Client: The target is a CBS domain-containing protein from unclassified Candidatus Omnitrophota.
Target sequence: MVKIKEIMTRNVITVKPDTSVEVIIKILTVRKLTGIPVVDDDNTLLGIVSEKDLLGLLFKHEKLENMKAADYMTRDVESFDIEDSLEHVCTFLLDQAFRRVTVVSEGKLMGIISRTDIIAYIYREYVKKKS
Starting minibinder: KPLSPEAQRELFAKERRRRDLRRGLFQLKMAIKAAGGGARAEELIRQYNRLKAEFDRFLAEVAAFQRANGIPPPHW

The predicted pose of the binder on its target:
């Protein structure tokens, strides 16, 4: 059975808890991301700052450079272990409103797996069968 | 707002337990499918139902913890 570590995205753009919201918005906008993991110096996953977390900024007057990731991140994160099976993650994504989940090992961020990662894998396996 | 060290540790523990319970439910689901029926499948279904009840109670505890600490549920 295929493990998610074999198909997950490993080079994840992350920020630190003290990273300003200004920097985070630039990253989300320039890189066309809908969210960014927040990790500490030991790569421990602390949370995610998503577009949803930042929508309330429309009603704030504080300078963005004074707002920090730690103050706006969603701290409760749905994650999978690096040794979990692809079938498990796929079942979860079918049953839940998530488009992607983080992948961890002992609390450390190892990657992200998305519906797109899974679809890419399915296509690669289909092509192999036809060849 | 920052979490106390105690609340942070509790959050990490709850995240780990949710992940472990979710894995257990998935493993039982696959075992039920592989059994195909009969007495073995019926025993596995009973185990699944017990674990599912435990998981649902735990999710309620997580929700209460989230509200008490101002932590939104996961999304993304």
């Amino acid at each position: 059975m295929v493990k998610i570590k074999e198909i997950m995205t490993r080079n994840v753009i992350t920020v630190k808890p003290d990273t300003s919201v200004e920097v985070i918005i630039k990253i989300l906008t320039v890189r066309k991301l809908t969210g960014i993991p927040v990790v500490d110096d030991d790569n421990t996953l602390l949370g995610i700052v998503s577009e949803k977390d930042l929508l309330g900024l429309l009603f704030k007057h504080e300078k963005l450079e004074n707002m920090k990731a730690a103050d706006y991140m969603t701290r409760d994160v749905e994650s999978f272990d690096i040794e979990d099976s692809l079938e498990h993650v796929c079942t979860f994504l079918l049953d839940q409103a998530f488009r992607r989940v983080t992948v961890v090992s002992e609390g450390k961020l190892m990657g992200i797996i998305s519906r797109t990662d899974i679809i890419a894998y399915i296509y690669r396996e289909y092509v192999k069968k036809k060849s | 707002k920052p979490l106390s060290p105690e609340a942070q540790r509790e959050l990490f523990a709850k995240e780990r337990r949710r992940r472990d319970l979710r894995r257990g439910l998935f493993q039982l689901k696959m075992a039920i499918k592989a059994a195909g029926g009969g007495a073995r499948a019926e025993e596995l279904i009973r185990q699944y139902n017990r674990l599912k009840a435990e998981f649902d109670r735990f999710l309620a505890e997580v929700a209460a913890f989230q509200r008490a600490n101002g932590i939104p549920p996961p999304h993304w």

Consultant: All structures and binding effects here are computed, not measured.

Client: The first step pairs L3R with F12E. Binder L3, in a loop, rests against target R75, and F12, in helix 1, against target T44. Assess whether the pair damages predicted binding.

Consultant: It does; predicted binding suffers badly, and no reliable bound arrangement emerges. Replacing two hydrophobic side chains with charged ones probably spoils their packing, though neither mutation can be blamed alone. The starting design remains our template, the best so far on which each step builds.

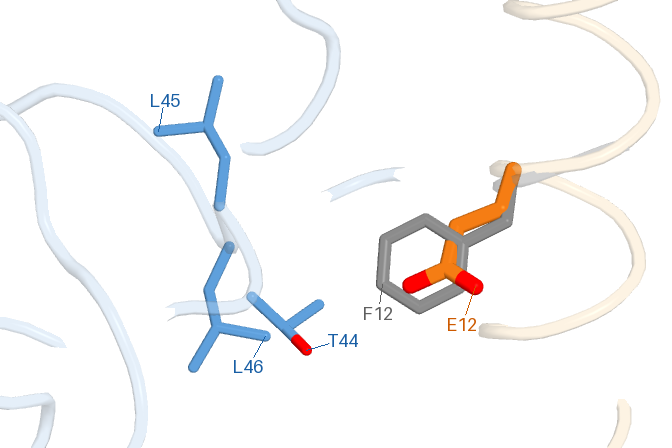
F12E laid onto the template's pose near target T44, L45 and L46, with the old side chain gray, the new one orange and target residues blue. Each close-up shows one of several predicted models, with close polar atoms joined by dashes; the discussion ignores those that don't recur across predictions.

Client: Binder loop residue P72 only grazes target T74 and D76. True or false: P72R would boost predicted affinity.

Consultant: True, predicted affinity goes up. The arginine forms a salt bridge with target D53 and hydrogen bonds to target T74 and the backbone of Y72 and M73. Binder W76 also gains a hydrogen bond to target T34. A long, positive side chain apparently reaches partners that proline cannot. P72R joins the template.

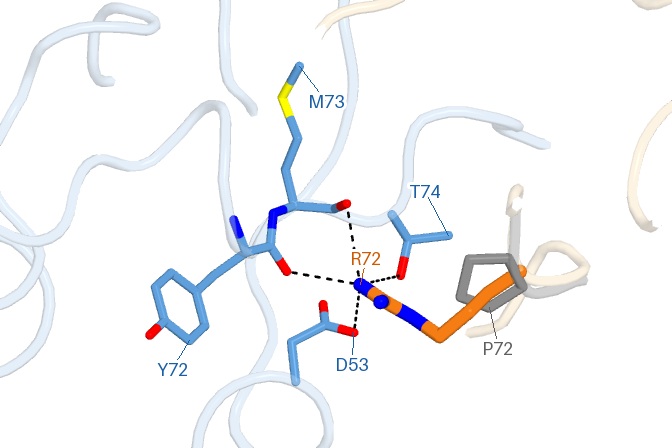
P72R with target D53, Y72, M73 and T74.

Client: In helix 1, binder R19 hydrogen bonds to target S79 and lies against F80. Weaker or stronger in the prediction: the binder with R19K?

Consultant: Weaker, as modelled. Lysine merely touches target S79, and binder R72 loses its hydrogen bond to target T74, although binder R23 and F26 gain some packing. The cost may come from these wider shifts more than from any need for arginine here. The template keeps R19.

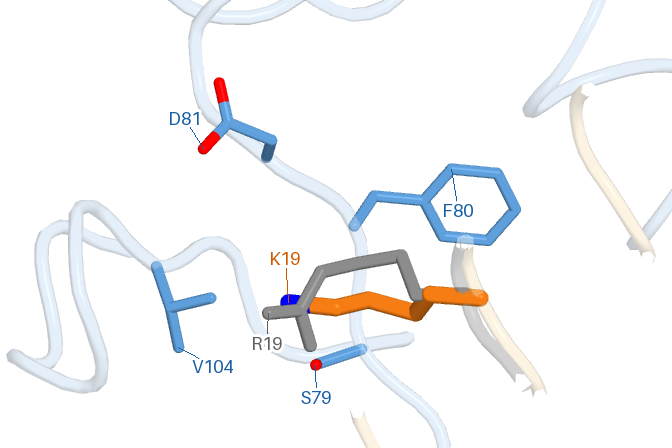
R19K with target S79, F80, D81 and V104.

Client: Binder Q66, in helix 2, hydrogen bonds to target D76. Assess whether Q66Y damages modelled binding.

Consultant: It does; modelled binding suffers severely, with no dependable placement of the binder. A bulky, rigid ring may not fit where glutamine meets the aspartate. The mutation is dropped.

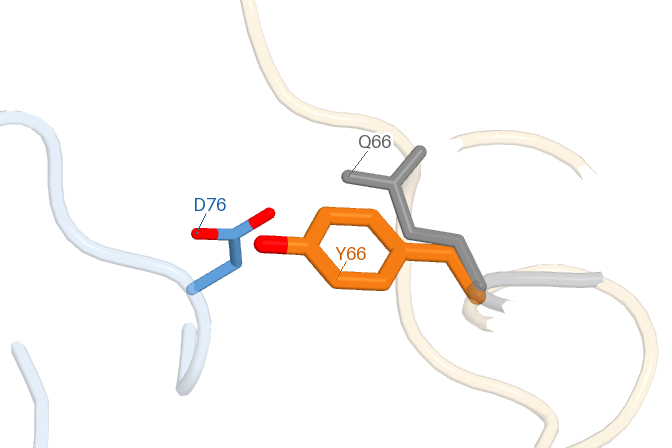
Q66Y laid onto the template's pose beside target D76.

Client: Next come R19A and R22Q in helix 1. Binder R19 contacts target S79 and F80. Binder R22 forms a salt bridge with target E78, bonds to the S79 backbone and lies against F80 and F92. True or false: the pair would boost predicted affinity.

Consultant: False; predicted affinity falls steeply, and the complex becomes uncertain. Losing the salt bridge and the packing against aromatic rings is a plausible cause, but this step cannot separate the mutations. Neither is kept.

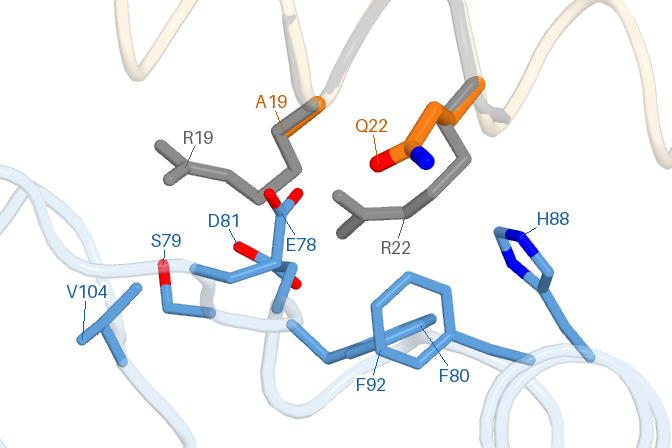
R19A and R22Q laid onto the template's pose near target E78, S79, F80 and F92.

Client: Now Q66N with W76Q. Binder Q66 bonds to target D76. The binder's terminal W76 packs against target G35, P37, I48, R100 and I112, hydrogen bonds to T34, and pairs backbone to backbone with R99. Is predicted binding weaker or stronger?

Consultant: Stronger, by prediction. Binder N66 keeps the bond to target D76, while binder Q76 trades tryptophan's contacts for packing against target F98. Binder H75 gains a hydrogen bond to target S50, and binder P74 leaves target V77. The tail may settle more comfortably, but the contacts don't readily explain a gain after so much lost packing. Both mutations enter the template, with neither credited alone.

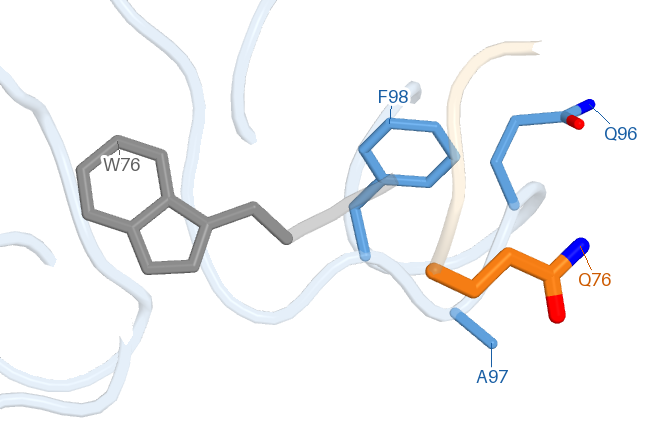
W76Q, with the old binder laid onto the new pose, near target Q96, A97 and F98.

Client: Binder L3 touches target R75, and binder L11, in helix 1, touches both R75 and D76. Assess whether L3N with L11Y damages predicted binding.

Consultant: It does; predicted binding suffers greatly, leaving no trustworthy pose. The leucines probably suit the nonpolar stretch of the target arginine's side chain, though either mutation could be responsible. The template is unchanged.

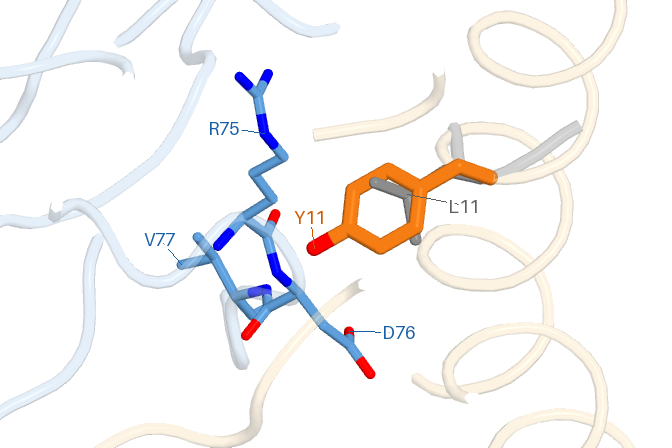
L11Y laid onto the template's pose near target R75, D76 and V77.

Client: True or false: L11F alone, changing that same leucine against target R75 and D76, would boost computed affinity.

Consultant: False; computed affinity drops sharply, again without a convincing complex. Phenylalanine is still hydrophobic, so shape or size seems to be the trouble. That suggests the tyrosine could have been enough to spoil the previous step. L11 stays.

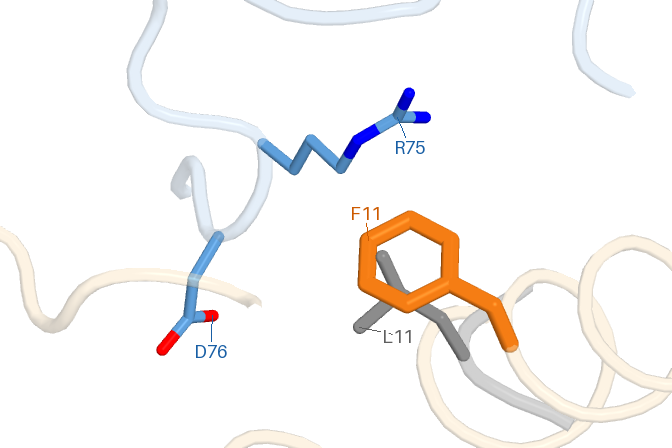
L11F with target R75 and D76.

Client: Binder P74, in the tail loop, sits against target D76 and F98. Weaker or stronger in the prediction: the binder with P74Y?

Consultant: Predicted binding is weaker. Tyrosine packs against target T74, E78 and F98, but neighbouring binder H75 loses its hydrogen bonds to target S50 and D53. Proline's rigid backbone may hold that histidine in position, and the template retains it.

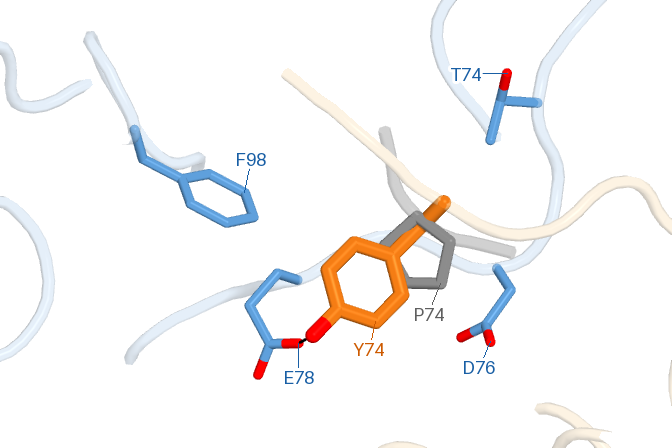
P74Y with target T74, D76, E78 and F98.

Client: In helix 1, binder R22 engages target E78, S79, F80 and F92, while binder R23 forms a salt bridge with target D84. Assess whether R22Y with R23M damages modelled binding.

Consultant: It does; modelled binding suffers heavily, and the binder finds no clear seat. Neither replacement can form a salt bridge, which likely matters on this acidic surface. Their separate costs are unknown, and both are discarded.

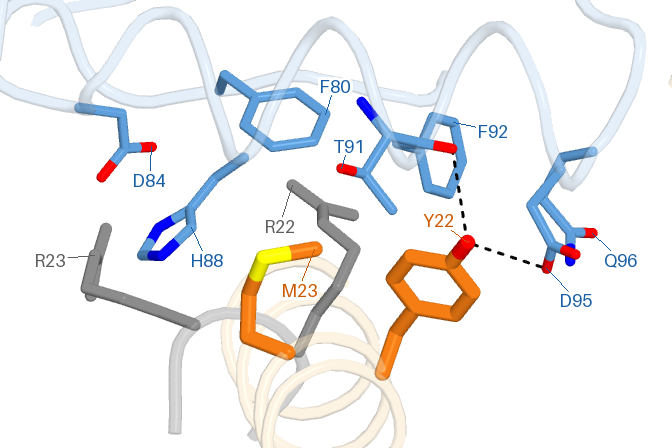
R22Y and R23M with target residues including F80, D84, H88 and F92.

Client: Binder K29, further along helix 1, just brushes target T91 and D95. True or false: K29A would boost predicted affinity.

Consultant: False; predicted affinity stays about level. Alanine makes no lasting contact, and the lysine seems peripheral. Binder H75 loses its bond to target S50 and binder Q76 its packing against target F98, without evident cost. The template keeps K29.

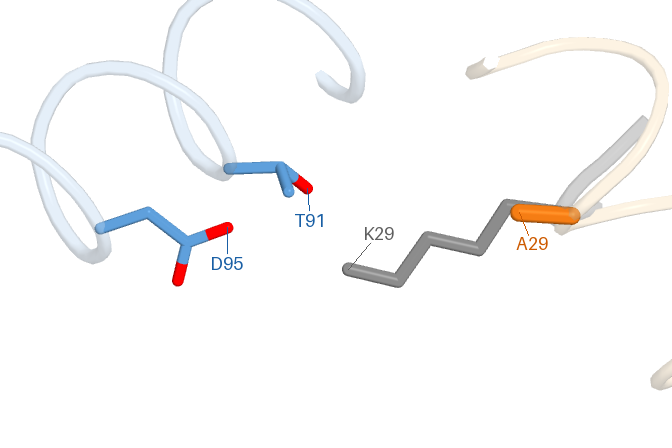
K29A with target T91 and D95.

Client: Binder R18, in helix 1, forms salt bridges with target D76 and E78, packs against E78 and bonds to the V77 backbone. Is predicted binding weaker or stronger with R18K?

Consultant: Weaker, as computed. Lysine keeps both salt bridges but loses the backbone bond and the packing. Binder E15 also loses its bond to target V77, and binder L11 its contact with target D76. Charge alone appears insufficient: arginine's broad tip can donate hydrogen bonds to several partners at once. R18 stays.

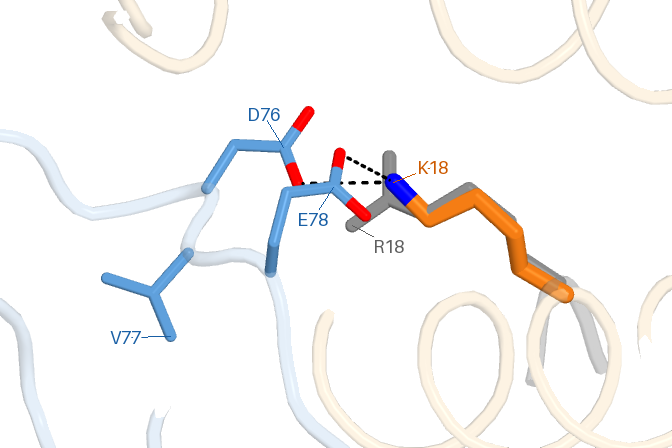
R18K with target D76, V77 and E78.

Client: Binder E15, in helix 1, bonds to the backbone of target V77 and sits near the similarly charged D76. Assess whether E15Q damages predicted binding.

Consultant: It doesn't; predicted binding improves. Glutamine hydrogen bonds to target D76 and the backbone of R75. Swapping an acid for an amide of similar size probably relieves repulsion while supplying a hydrogen bond donor. E15Q joins the template.

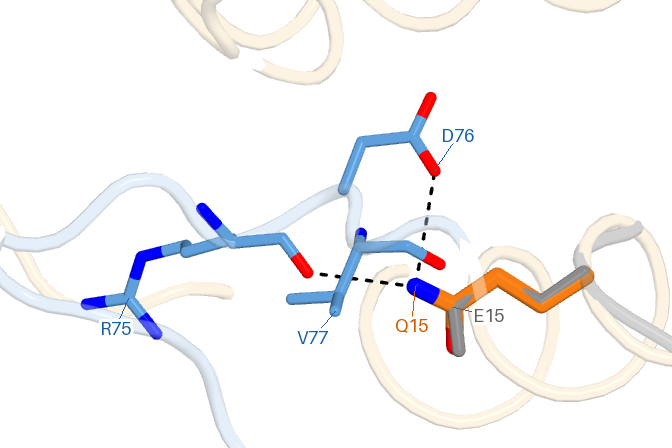
E15Q with target R75, D76 and V77.

Client: The binder's terminal Q76 leans on target F98. True or false: Q76N would boost modelled affinity.

Consultant: False; modelled affinity is about the same. Asparagine packs against target A97 and F98 and bonds to the A97 backbone. The extra contacts bring no clear benefit, perhaps because a chain end is mobile. The template keeps Q76.

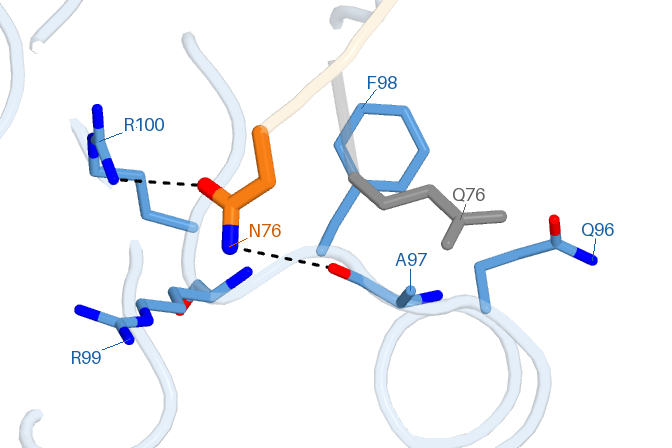
Q76N with target Q96, A97, F98, R99 and R100.

Client: Back to binder loop residue L3, against target R75. Weaker or stronger in the prediction: the binder with L3Y?

Consultant: Neither; predicted binding holds steady. Tyrosine packs against the same arginine, and binder F26 gains contact with target T91. This loop seems to have room for a ring that binder position 11 lacks. L3 is retained.

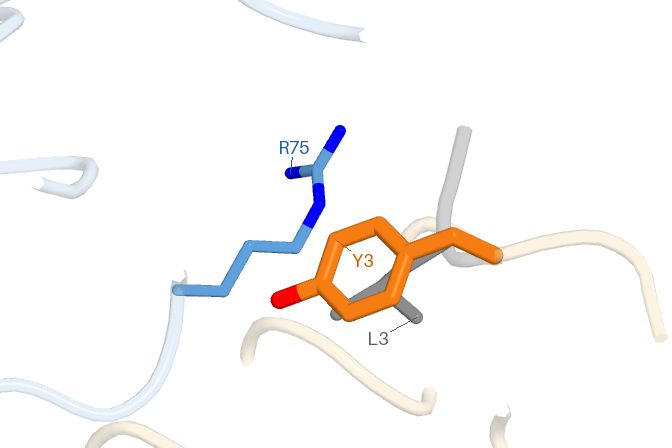
L3Y with target R75.

Client: Binder N66, in helix 2, hydrogen bonds to target D76. Assess whether N66D damages computed binding.

Consultant: It doesn't; computed binding is stable. The new aspartate touches target D76 despite their like charges, and binder Q15 loses its bond to that residue. Both changes look unfavorable, so the contacts don't explain the tolerance. The template keeps N66.

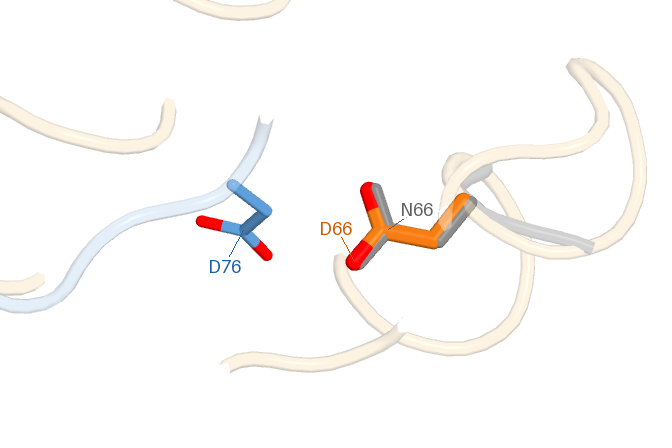
N66D with target D76.

Client: In the current template, binder R19 in helix 1 rests against target F80. True or false: R19A alone would boost predicted affinity.

Consultant: False; predicted affinity stays level, though alanine scarcely reaches target S79. R19 remains in the template but looks dispensable. That points to R22Q as the likelier cause of the large loss when the two were paired, although the template has changed since.

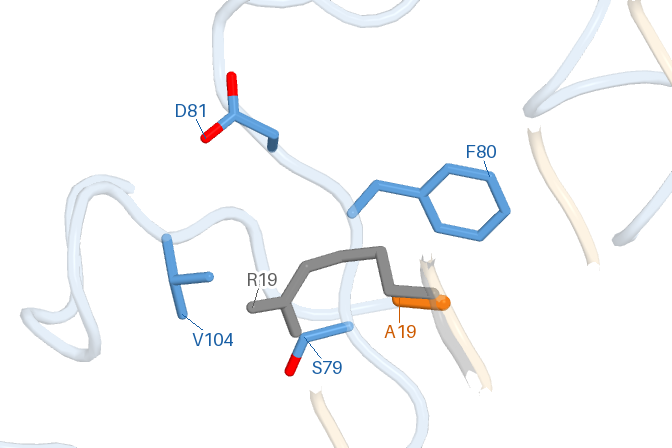
R19A with target S79, F80, D81 and V104.

Client: Binder K1, in the opening loop, makes only glancing contact with target D71 and R75. Is predicted binding weaker or stronger with K1Q?

Consultant: Neither, as modelled. Glutamine only skims target R75, so this position probably contributes little. The mutation is not carried forward.

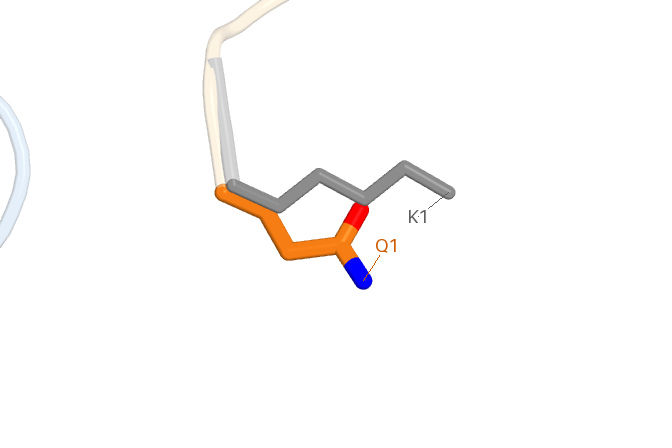
K1Q, with no target residue close enough to be drawn.

Client: Which design is best overall?

Consultant: The one carrying E15Q, Q66N, P72R and W76Q. It is predicted to bind far better than the starting design, with a confidently modelled interface.
Final sequence: KPLSPEAQRELFAKQRRRRDLRRGLFQLKMAIKAAGGGARAEELIRQYNRLKAEFDRFLAEVAAFNRANGIRPPHQ

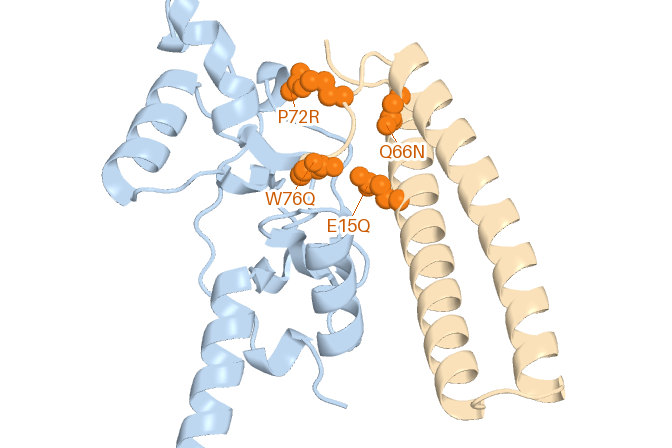
The whole final complex, with the target pale blue, the binder pale orange and side chains that differ from the start as orange spheres.

Client: What does this target want from a binder?

Consultant: The predictions favor positive charges and hydrogen bond donors facing its acidic residues. That means arginine at binder position 18 for target D76, E78 and the V77 backbone, and at binder position 72 for target D53. Binder R22 and R23, facing target E78 and D84, also look worth keeping, though they change only in paired mutations. At binder position 15, beside target D76, a neutral amide is favored over an acid.

Shape matters too. On the binder, the predictions favor leucine at 11, proline at 74 next to the hydrogen bonding H75, and a compact polar residue at 66. Position 76 does well with a small amide, while positions 1, 3, 19 and 29 allow some change. Avoid aromatic rings at 11, 66 and 74, lysine in place of arginine at 18 or 19, and introducing charges at 3 and 12 together.